Researcher: The target is a thioredoxin family protein from Pseudoalteromonas. Target sequence: MYKLIIALLLLYSGNTYAENYSFSHYQMVKSPINNTAPQMFLFNSKGELMHYSDKYLPNILSIFKNKQSHPDSDLLKSNLEQLLTTLPDFTQQKYTLIYTSIDEDVGPCPPCRQQEKTIDILKNKFSDKQLKVHSISINASDYGMLNADKT
Starting binder sequence: MVIVVDKKSSYSTAEVKVDGKTIFFRLMKIKLDGKPYVGIRVLEYDDPENPSVVKSNAYLLEATKEQLDSNEEFTGDILDLDDKKVGKLTVKFK

Backbone model:
Amino acid sequence: MYKLIIALLLLYSGNTYAENYSFSHYQMVKSPINNTAPQMFLFNSKGELMHYSDKYLPNILSIFKNKQSHPDSDLLKSNLEQLLTTLPDFTQQKYTLIYTSIDEDVGPCPPCRQQEKTIDILKNKFSDKQLKVHSISINASDYGMLNADKT
Amino acid sequence: MVIVVDKKSSYSTAEVKVDGKTIFFRLMKIKLDGKPYVGIRVLEYDDPENPSVVKSNAYLLEATKEQLDSNEEFTGDILDLDDKKVGKLTVKFK
Repeated sequence: MYKLIIALLLLYSGNTYAENYSFSHYQMVKSPINNTAPQMFLFNSKGELMHYSDKYLPNILSIFKNKQSHPDSDLLKSNLEQLLTTLPDFTQQKYTLIYTSIDEDVGPCPPCRQQEKTIDILKNKFSDKQLKVHSISINASDYGMLNADKT
Repeated sequence: MVIVVDKKSSYSTAEVKVDGKTIFFRLMKIKLDGKPYVGIRVLEYDDPENPSVVKSNAYLLEATKEQLDSNEEFTGDILDLDDKKVGKLTVKFK
């Protein structure tokens, strides 16, 4: 009895959220999400996609201006879920922002760095009840890269 | 086009400006399922001076172990990540 309860608690805890995600560049390229960076996905508490951008957006507050879900909400959400396997919990805050960036070990992404700065402004402006932010970091770790001739 | 790869680093880079675009290449010797390749990362920037977006792709260049160990240039087939041939590339390790 208690071993089953402990196993269920561990499974439940392991499935409740991923604060930040990390994927290889190969995983991103094979995924159905757009192969651009930076990207932003803004969800409301019902899990509806309210804003999507596939390039640097200088006016970060404009992500909140849309009153209706994105016309491609279901497709974009499904594509994101195929990469992430498990979407975060949308229900504990008014908004959830998920954003992508390319790490420097893949290659330079100046607009990623610029978008990260504006996202930090959002994190400082809003409480955890208003906004939760998750990052998707795209890195150069690929399944066979440990066997690459380095140096 | 010939991309020159510096053997002294874990990867080599090149940057090419074509028709107002900047294209960044990063090449690395890799193995996938025991088979050798040159891993190719391509990053395209919409503006060379103030980019707003990076479009990225990854490819594999077919290579033999002898080709990867040589300082001579070689040409191999470029594959996408679904093993589809999409072109050819000439590489030289120095």
Everything we say here about structure or binding comes from a prediction model; no assay has measured any of it. If we swap in the first candidate, R26V + V54I + N57D, does the binder hold onto the target any differently?

Modeller: Yes, it is predicted to lose hold, so the starting design stays the best design so far. On the binder's third strand, R26 uses its side chain to hydrogen-bond the backbone of target E104 and D105, and it lies against V106. V26 keeps only a faint contact with V106. On the fifth strand, N57 gives up a hydrogen bond to target N35 when it becomes D57. I54 keeps V54's contacts: backbone pairing with target A37 and packing against C109 and P111. The likely reason is the lost polar contacts, though the three mutations aren't separated.

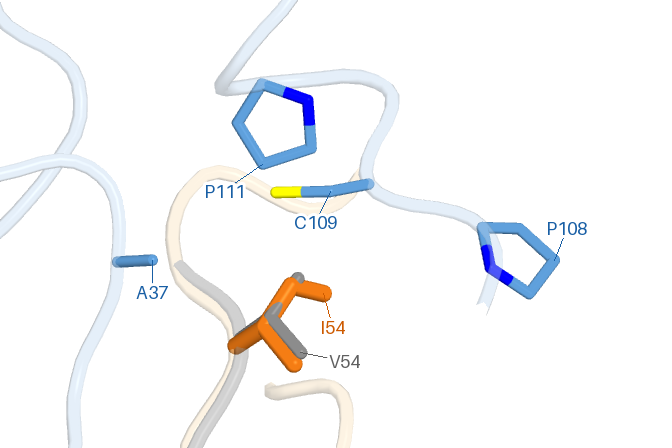
V54I in close-up, with the old side chain gray, the new one orange and target residues A37, P108, C109 and P111 blue. In every panel, a dashed line is a polar contact in that particular model; only those that persist from model to model count as bonds in the text.

Researcher: What's the binding verdict on L32K + R41K + Y45W?

Modeller: Indifferent: no real change is predicted, and the starting design stays in place. R41, on the fourth strand, contacts target H25, V106 and A140 and forms a salt bridge with D142. K41 keeps that salt bridge, H25 and A140, but loses the hydrogen bond to H25 and the V106 contact. W45 keeps Y45's hydrogen bond to the backbone of target P108 and also reaches P110. Position 32 has only faint target contacts either way. A plausible reading is that like replaces like: one positive charge for another, one aromatic ring for another.

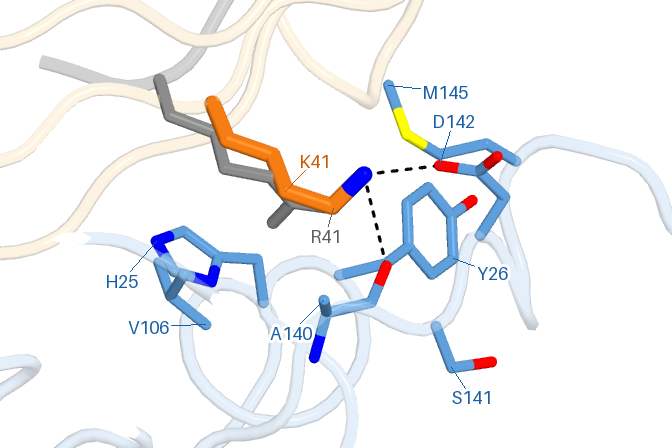
R41K in close-up, old side chain gray and new one orange, with target residues H25, Y26, V106, A140, S141, D142 and M145 in blue.

Researcher: Suppose the best design so far acquires M28E + G39Y + V53Q. Which way would binding move?

Modeller: Upward, most likely, and this candidate becomes the best design so far. On the third strand, M28 has no steady target contact, while E28 forms a salt bridge with target K150, despite sitting near the like-charged D142. On the fourth strand, Y39 offers a ring to target M145 where glycine had no side chain to offer. In the loop before strand five, Q53 keeps V53's contacts with target T36 and K55 and adds a side-chain hydrogen bond to the backbone of D54. The new contacts probably outweigh some lost by R26 and R41, but the gain belongs to the trio.

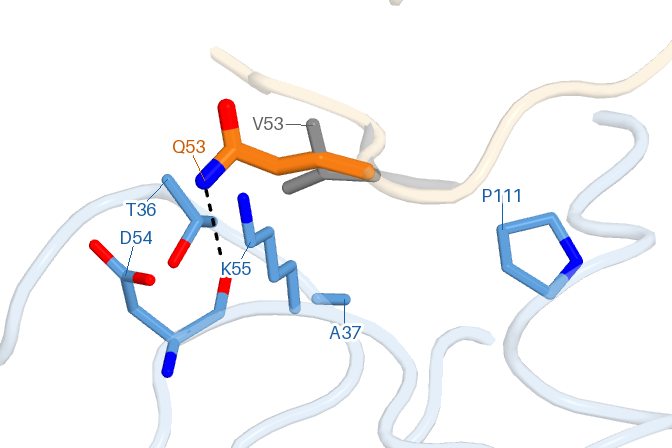
V53Q in close-up, with the old side chain gray, the new one orange and target residues T36, A37, D54, K55 and P111 blue.

Researcher: Had S10Y + I30K + K31N been built into that design, would the binder hold on more firmly?

Modeller: No, less firmly by the prediction, so the candidate is dropped. K30 does gain a salt bridge with target D142. But K31, whose backbone pairs with target D149 and whose side chain rests on T151, becomes N31 with no steady contact. The salt bridges from E28 to K150 and from R41 to D142 vanish too. Y10 finds no steady contact either. One new charge pair probably can't repay those losses.

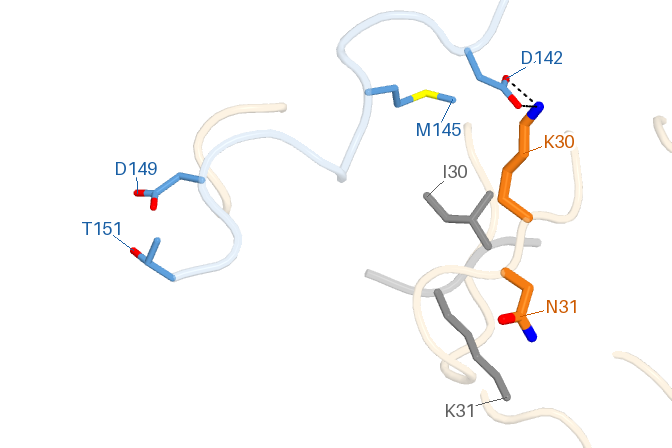
I30K and K31N in close-up, old side chains gray and new ones orange, with target residues D142, M145, D149 and T151 in blue.

Researcher: Tighter, looser or the same for F24I + V54Y + L81M?

Modeller: Much looser, as predicted, and the best design so far is unchanged. F24, on the third strand, lies against target G107 and P108; I24 loses both. Y54 keeps the backbone pairing with target A37 and spreads over I102, P108 and C109, but leaves P111. M81 keeps L81's contacts with target Y26, V29 and K30. Losing the aromatic ring at 24 may matter, as may the bulk at 54; the candidate can't tell them apart.

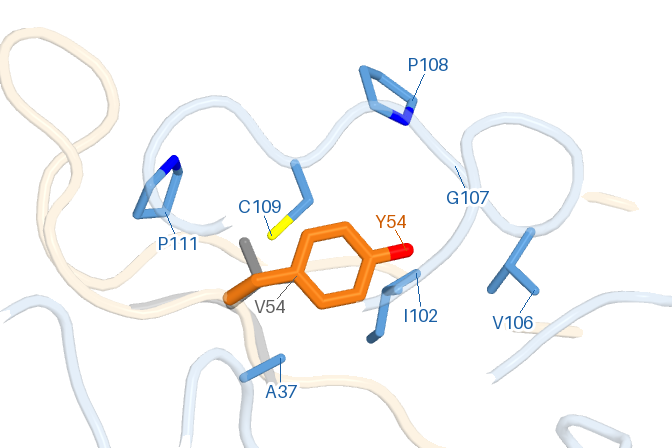
V54Y in close-up, with the old side chain gray, the new one orange and target residues A37, I102, V106, G107, P108, C109 and P111 blue.

Researcher: If we swap in K29Y + N50S + L81D, does the binder's hold change?

Modeller: Yes, it is predicted to weaken, so these mutations aren't kept. K29's backbone bonds with target T151, and Y29 loses that. L81, in a loop, covers target Y26, V29 and K30. D81 forms a salt bridge with K30 but gives up the other two, while neighboring D82 loses its own salt bridge with K30. N50's faint contact with target Q114 also goes. The charge at 81 seems a poor trade for a greasy side chain, though K29Y may share the blame.

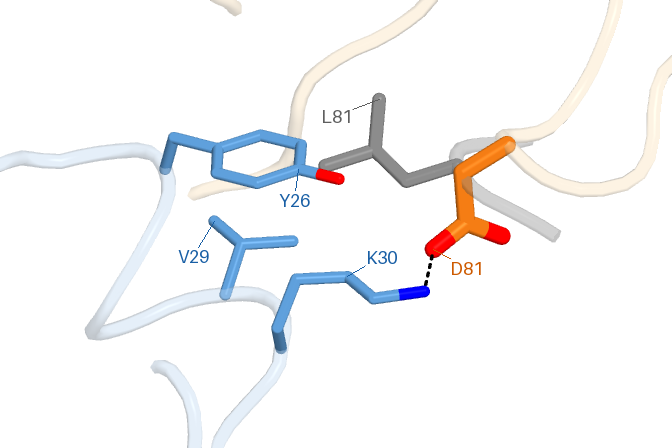
L81D in close-up, old side chain gray and new one orange, with target residues Y26, V29 and K30 in blue.

Researcher: And the binding verdict on Y45L + Q53S + E66S?

Modeller: Unfavorable, by a wide margin: much weaker binding is predicted, and the best design so far stands. The model doesn't settle on a reliable placement for this candidate, so its new contacts can't be read. In the parent, Y45 contacts target P108 and hydrogen-bonds its backbone, Q53 holds T36, K55 and the backbone of D54, and E66 has no steady contact. Leucine can't supply tyrosine's ring or hydroxyl, and serine is shorter than glutamine. Either could contribute.

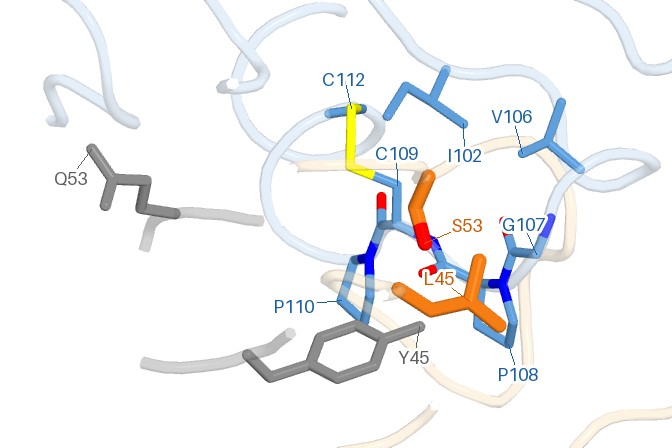
Y45L and Q53S laid onto the earlier design's pose, with old side chains gray, new ones orange and target residues I102, V106, G107, P108, C109, P110 and C112 blue.

Researcher: Suppose the best design so far takes on L32K + S52N + N71D. Which direction then?

Modeller: Probably nowhere; predicted binding stays flat, and the design is left as it was. K32 keeps L32's contact with target A148 but loses M145. N52 preserves the backbone pairing with target Y56 and adds some side-chain contact with it. Position 71 has no steady contact before or after. The main backbone link survives, which fits the flat result.

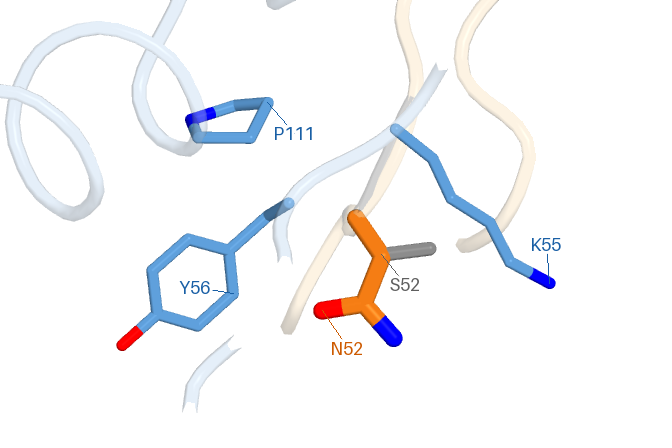
S52N in close-up, old side chain gray and new one orange, with target residues K55, Y56 and P111 in blue.

Researcher: With L32I + S52T + V54I instead, would the binder hold more firmly?

Modeller: No, about as firmly as before, on the model's estimate, so nothing is carried forward. I32 keeps target A148 and loses M145. T52 retains the backbone pairing with Y56, and I54 retains every contact V54 has. These are small changes in size among similar side chains, which probably explains the result.

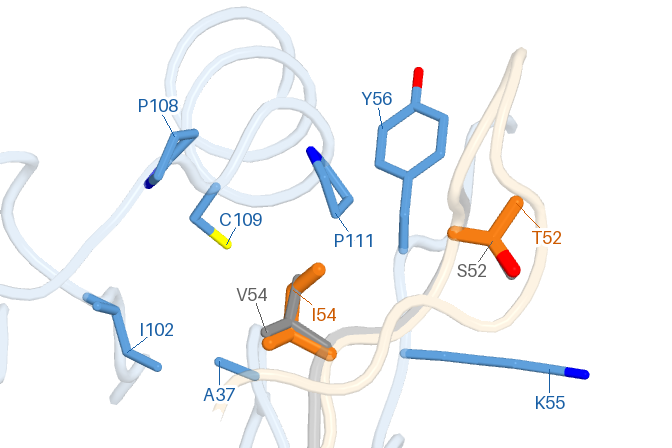
V54I and S52T in close-up, with old side chains gray, new ones orange and target residues A37, K55, Y56, I102, P108, C109 and P111 blue.

Researcher: Give a verdict on L32K + R41K + V54I: tighter, looser or the same?

Modeller: Tighter, by prediction, and it becomes the best design so far. The contacts don't clearly explain why. K41 keeps target H25 and A140 but loses R41's salt bridge with D142. K32 has only faint contacts, and I54 matches V54. Elsewhere, R26 regains V106 and L60 reaches M145, while S56 loses some contact with H25 and N35. The gain belongs to the combination.

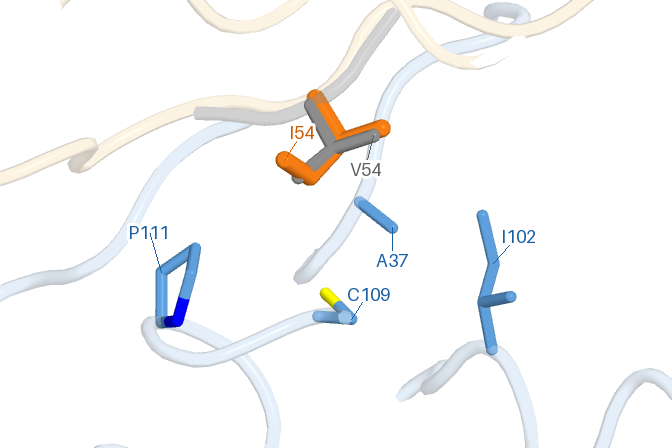
V54I in close-up, old side chain gray and new one orange, with target residues A37, I102, C109 and P111 in blue.

Researcher: If we now swap in F24M + K31R + Y39H, does the binder hold on any differently?

Modeller: Yes, it is expected to lose hold, and the best design so far stays. M24 keeps target P108 but loses G107. R31 loses the backbone pairing with D149 and the contact with T151, despite keeping the positive charge. H39 still meets M145 but leaves D142. The shared loss of contact is the likely reason, with no single culprit.

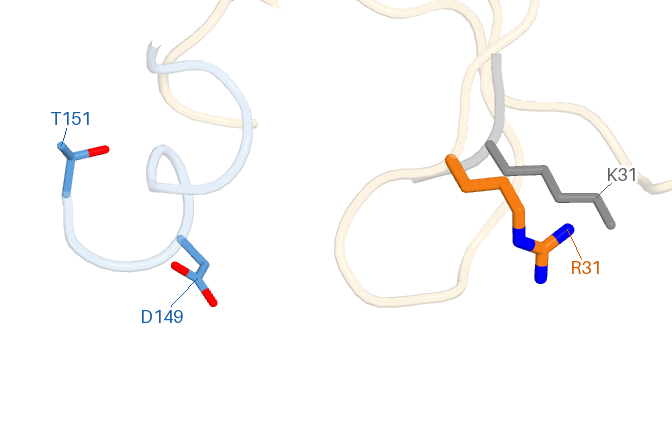
K31R in close-up, with the old side chain gray, the new one orange and target residues D149 and T151 blue.

Researcher: What's the verdict on S9A + F25L + S52T?

Modeller: Indifferent: no real change in predicted binding, so the design stands. Positions 9 and 25 have no steady target contact before or after, and T52 keeps the backbone pairing with target Y56. With the interface essentially intact, a flat result makes sense.

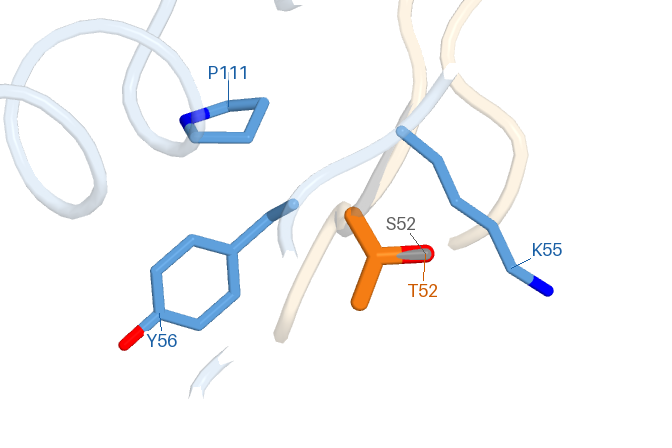
S52T in close-up, old side chain gray and new one orange, with target residues K55, Y56 and P111 in blue.

Researcher: Suppose the best design so far acquires K32Y + K41E + L81V. Where would binding go?

Modeller: Downward, most likely; the candidate isn't adopted. E41 still meets target H25 but loses K41's contact with A140 and the hydrogen bond to its backbone. Y32 gains L146, and V81 keeps Y26, V29 and K30. Reversing the charge at 41, close to the target's acidic D142, is a plausible cause, though not an isolated one.

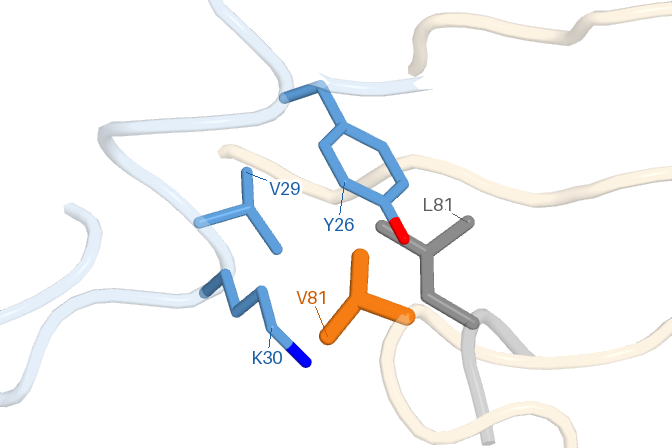
L81V in close-up, with the old side chain gray, the new one orange and target residues Y26, V29 and K30 blue.

Researcher: Had F24W + D33R + I54P been chosen, would the grip be firmer?

Modeller: No, far less firm in the prediction, and the best design so far is kept. The contacts alone don't show why. W24 keeps target G107 and P108 and adds V106, R33 gains a backbone hydrogen bond to D149, and P54 retains I54's listed contacts. Proline generally suits a strand poorly, so strain in the binder's fifth strand is one possibility.

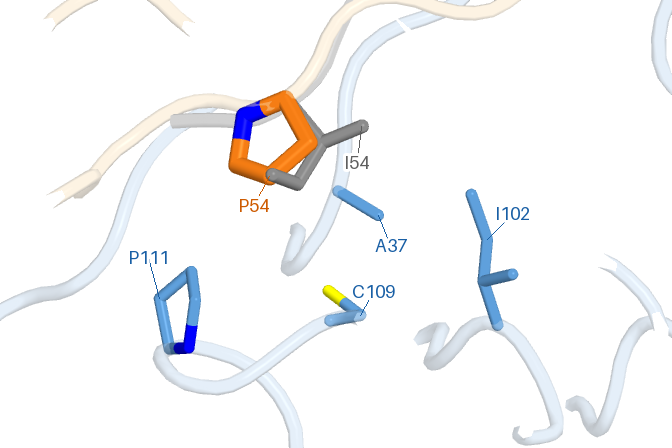
I54P in close-up, old side chain gray and new one orange, with target residues A37, I102, C109 and P111 in blue.

Researcher: R26M + Q53R + A58Y: tighter, looser or the same?

Modeller: Much looser, the model predicts, so the best design so far remains. M26 loses R26's hydrogen bond to the backbone of target D105 and most of its contact with V106. R53 keeps Q53's contacts and adds a salt bridge with D54, but crowds the like-charged K55. Y58 gains Y26 and V29. Methionine can't replace arginine's polar contact, which may be part of the reason.

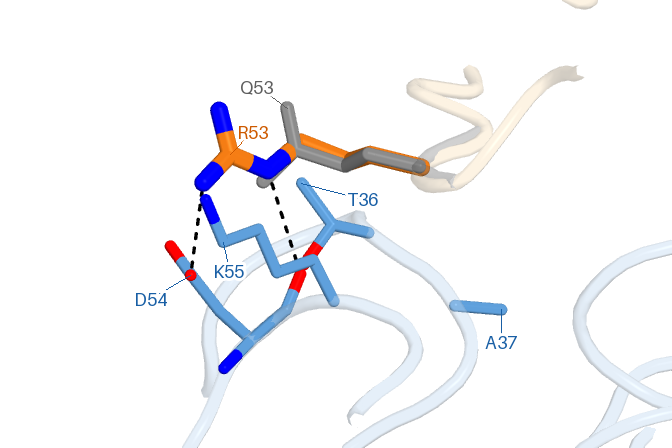
Q53R in close-up, with the old side chain gray, the new one orange and target residues T36, A37, D54 and K55 blue.

Researcher: Which design stands at the end?

Modeller: The one carrying M28E + G39Y + V53Q and then L32K + R41K + V54I. It is predicted to bind far better than the starting design. Final binder sequence: MVIVVDKKSSYSTAEVKVDGKTIFFRLEKIKKDGKPYVYIKVLEYDDPENPSQIKSNAYLLEATKEQLDSNEEFTGDILDLDDKKVGKLTVKFK

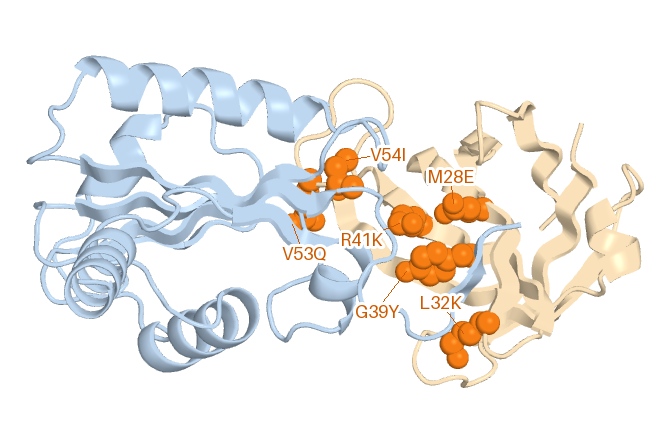
The whole final complex, target pale blue and binder pale orange, with the side chains that differ from the start shown as orange spheres.

Researcher: So what does this target want from a binder?

Modeller: The predictions favor an aromatic ring at 45 against target P108, and phenylalanine at 24 against G107 and P108: isoleucine, methionine and tryptophan there all came in losing groups. They favor arginine at 26, reaching the backbone around D105; valine and methionine both came in losing groups. At 54, a medium-sized, branched greasy side chain suits the pocket by A37, C109 and P111, while tyrosine and proline are best avoided.

Glutamine at 53 looks better suited than serine or arginine. Position 41 accepts arginine or lysine, but glutamate looks risky near D142. E28 can pair with K150, and Y39 can cover M145. Lysines 29 and 31 are worth keeping for their backbone links to T151 and D149. At 81, a greasy side chain fits Y26 and V29 better than an acid does, while 52 tolerates serine, threonine or asparagine. Since the mutations came in groups, most of these are leanings rather than proven single effects.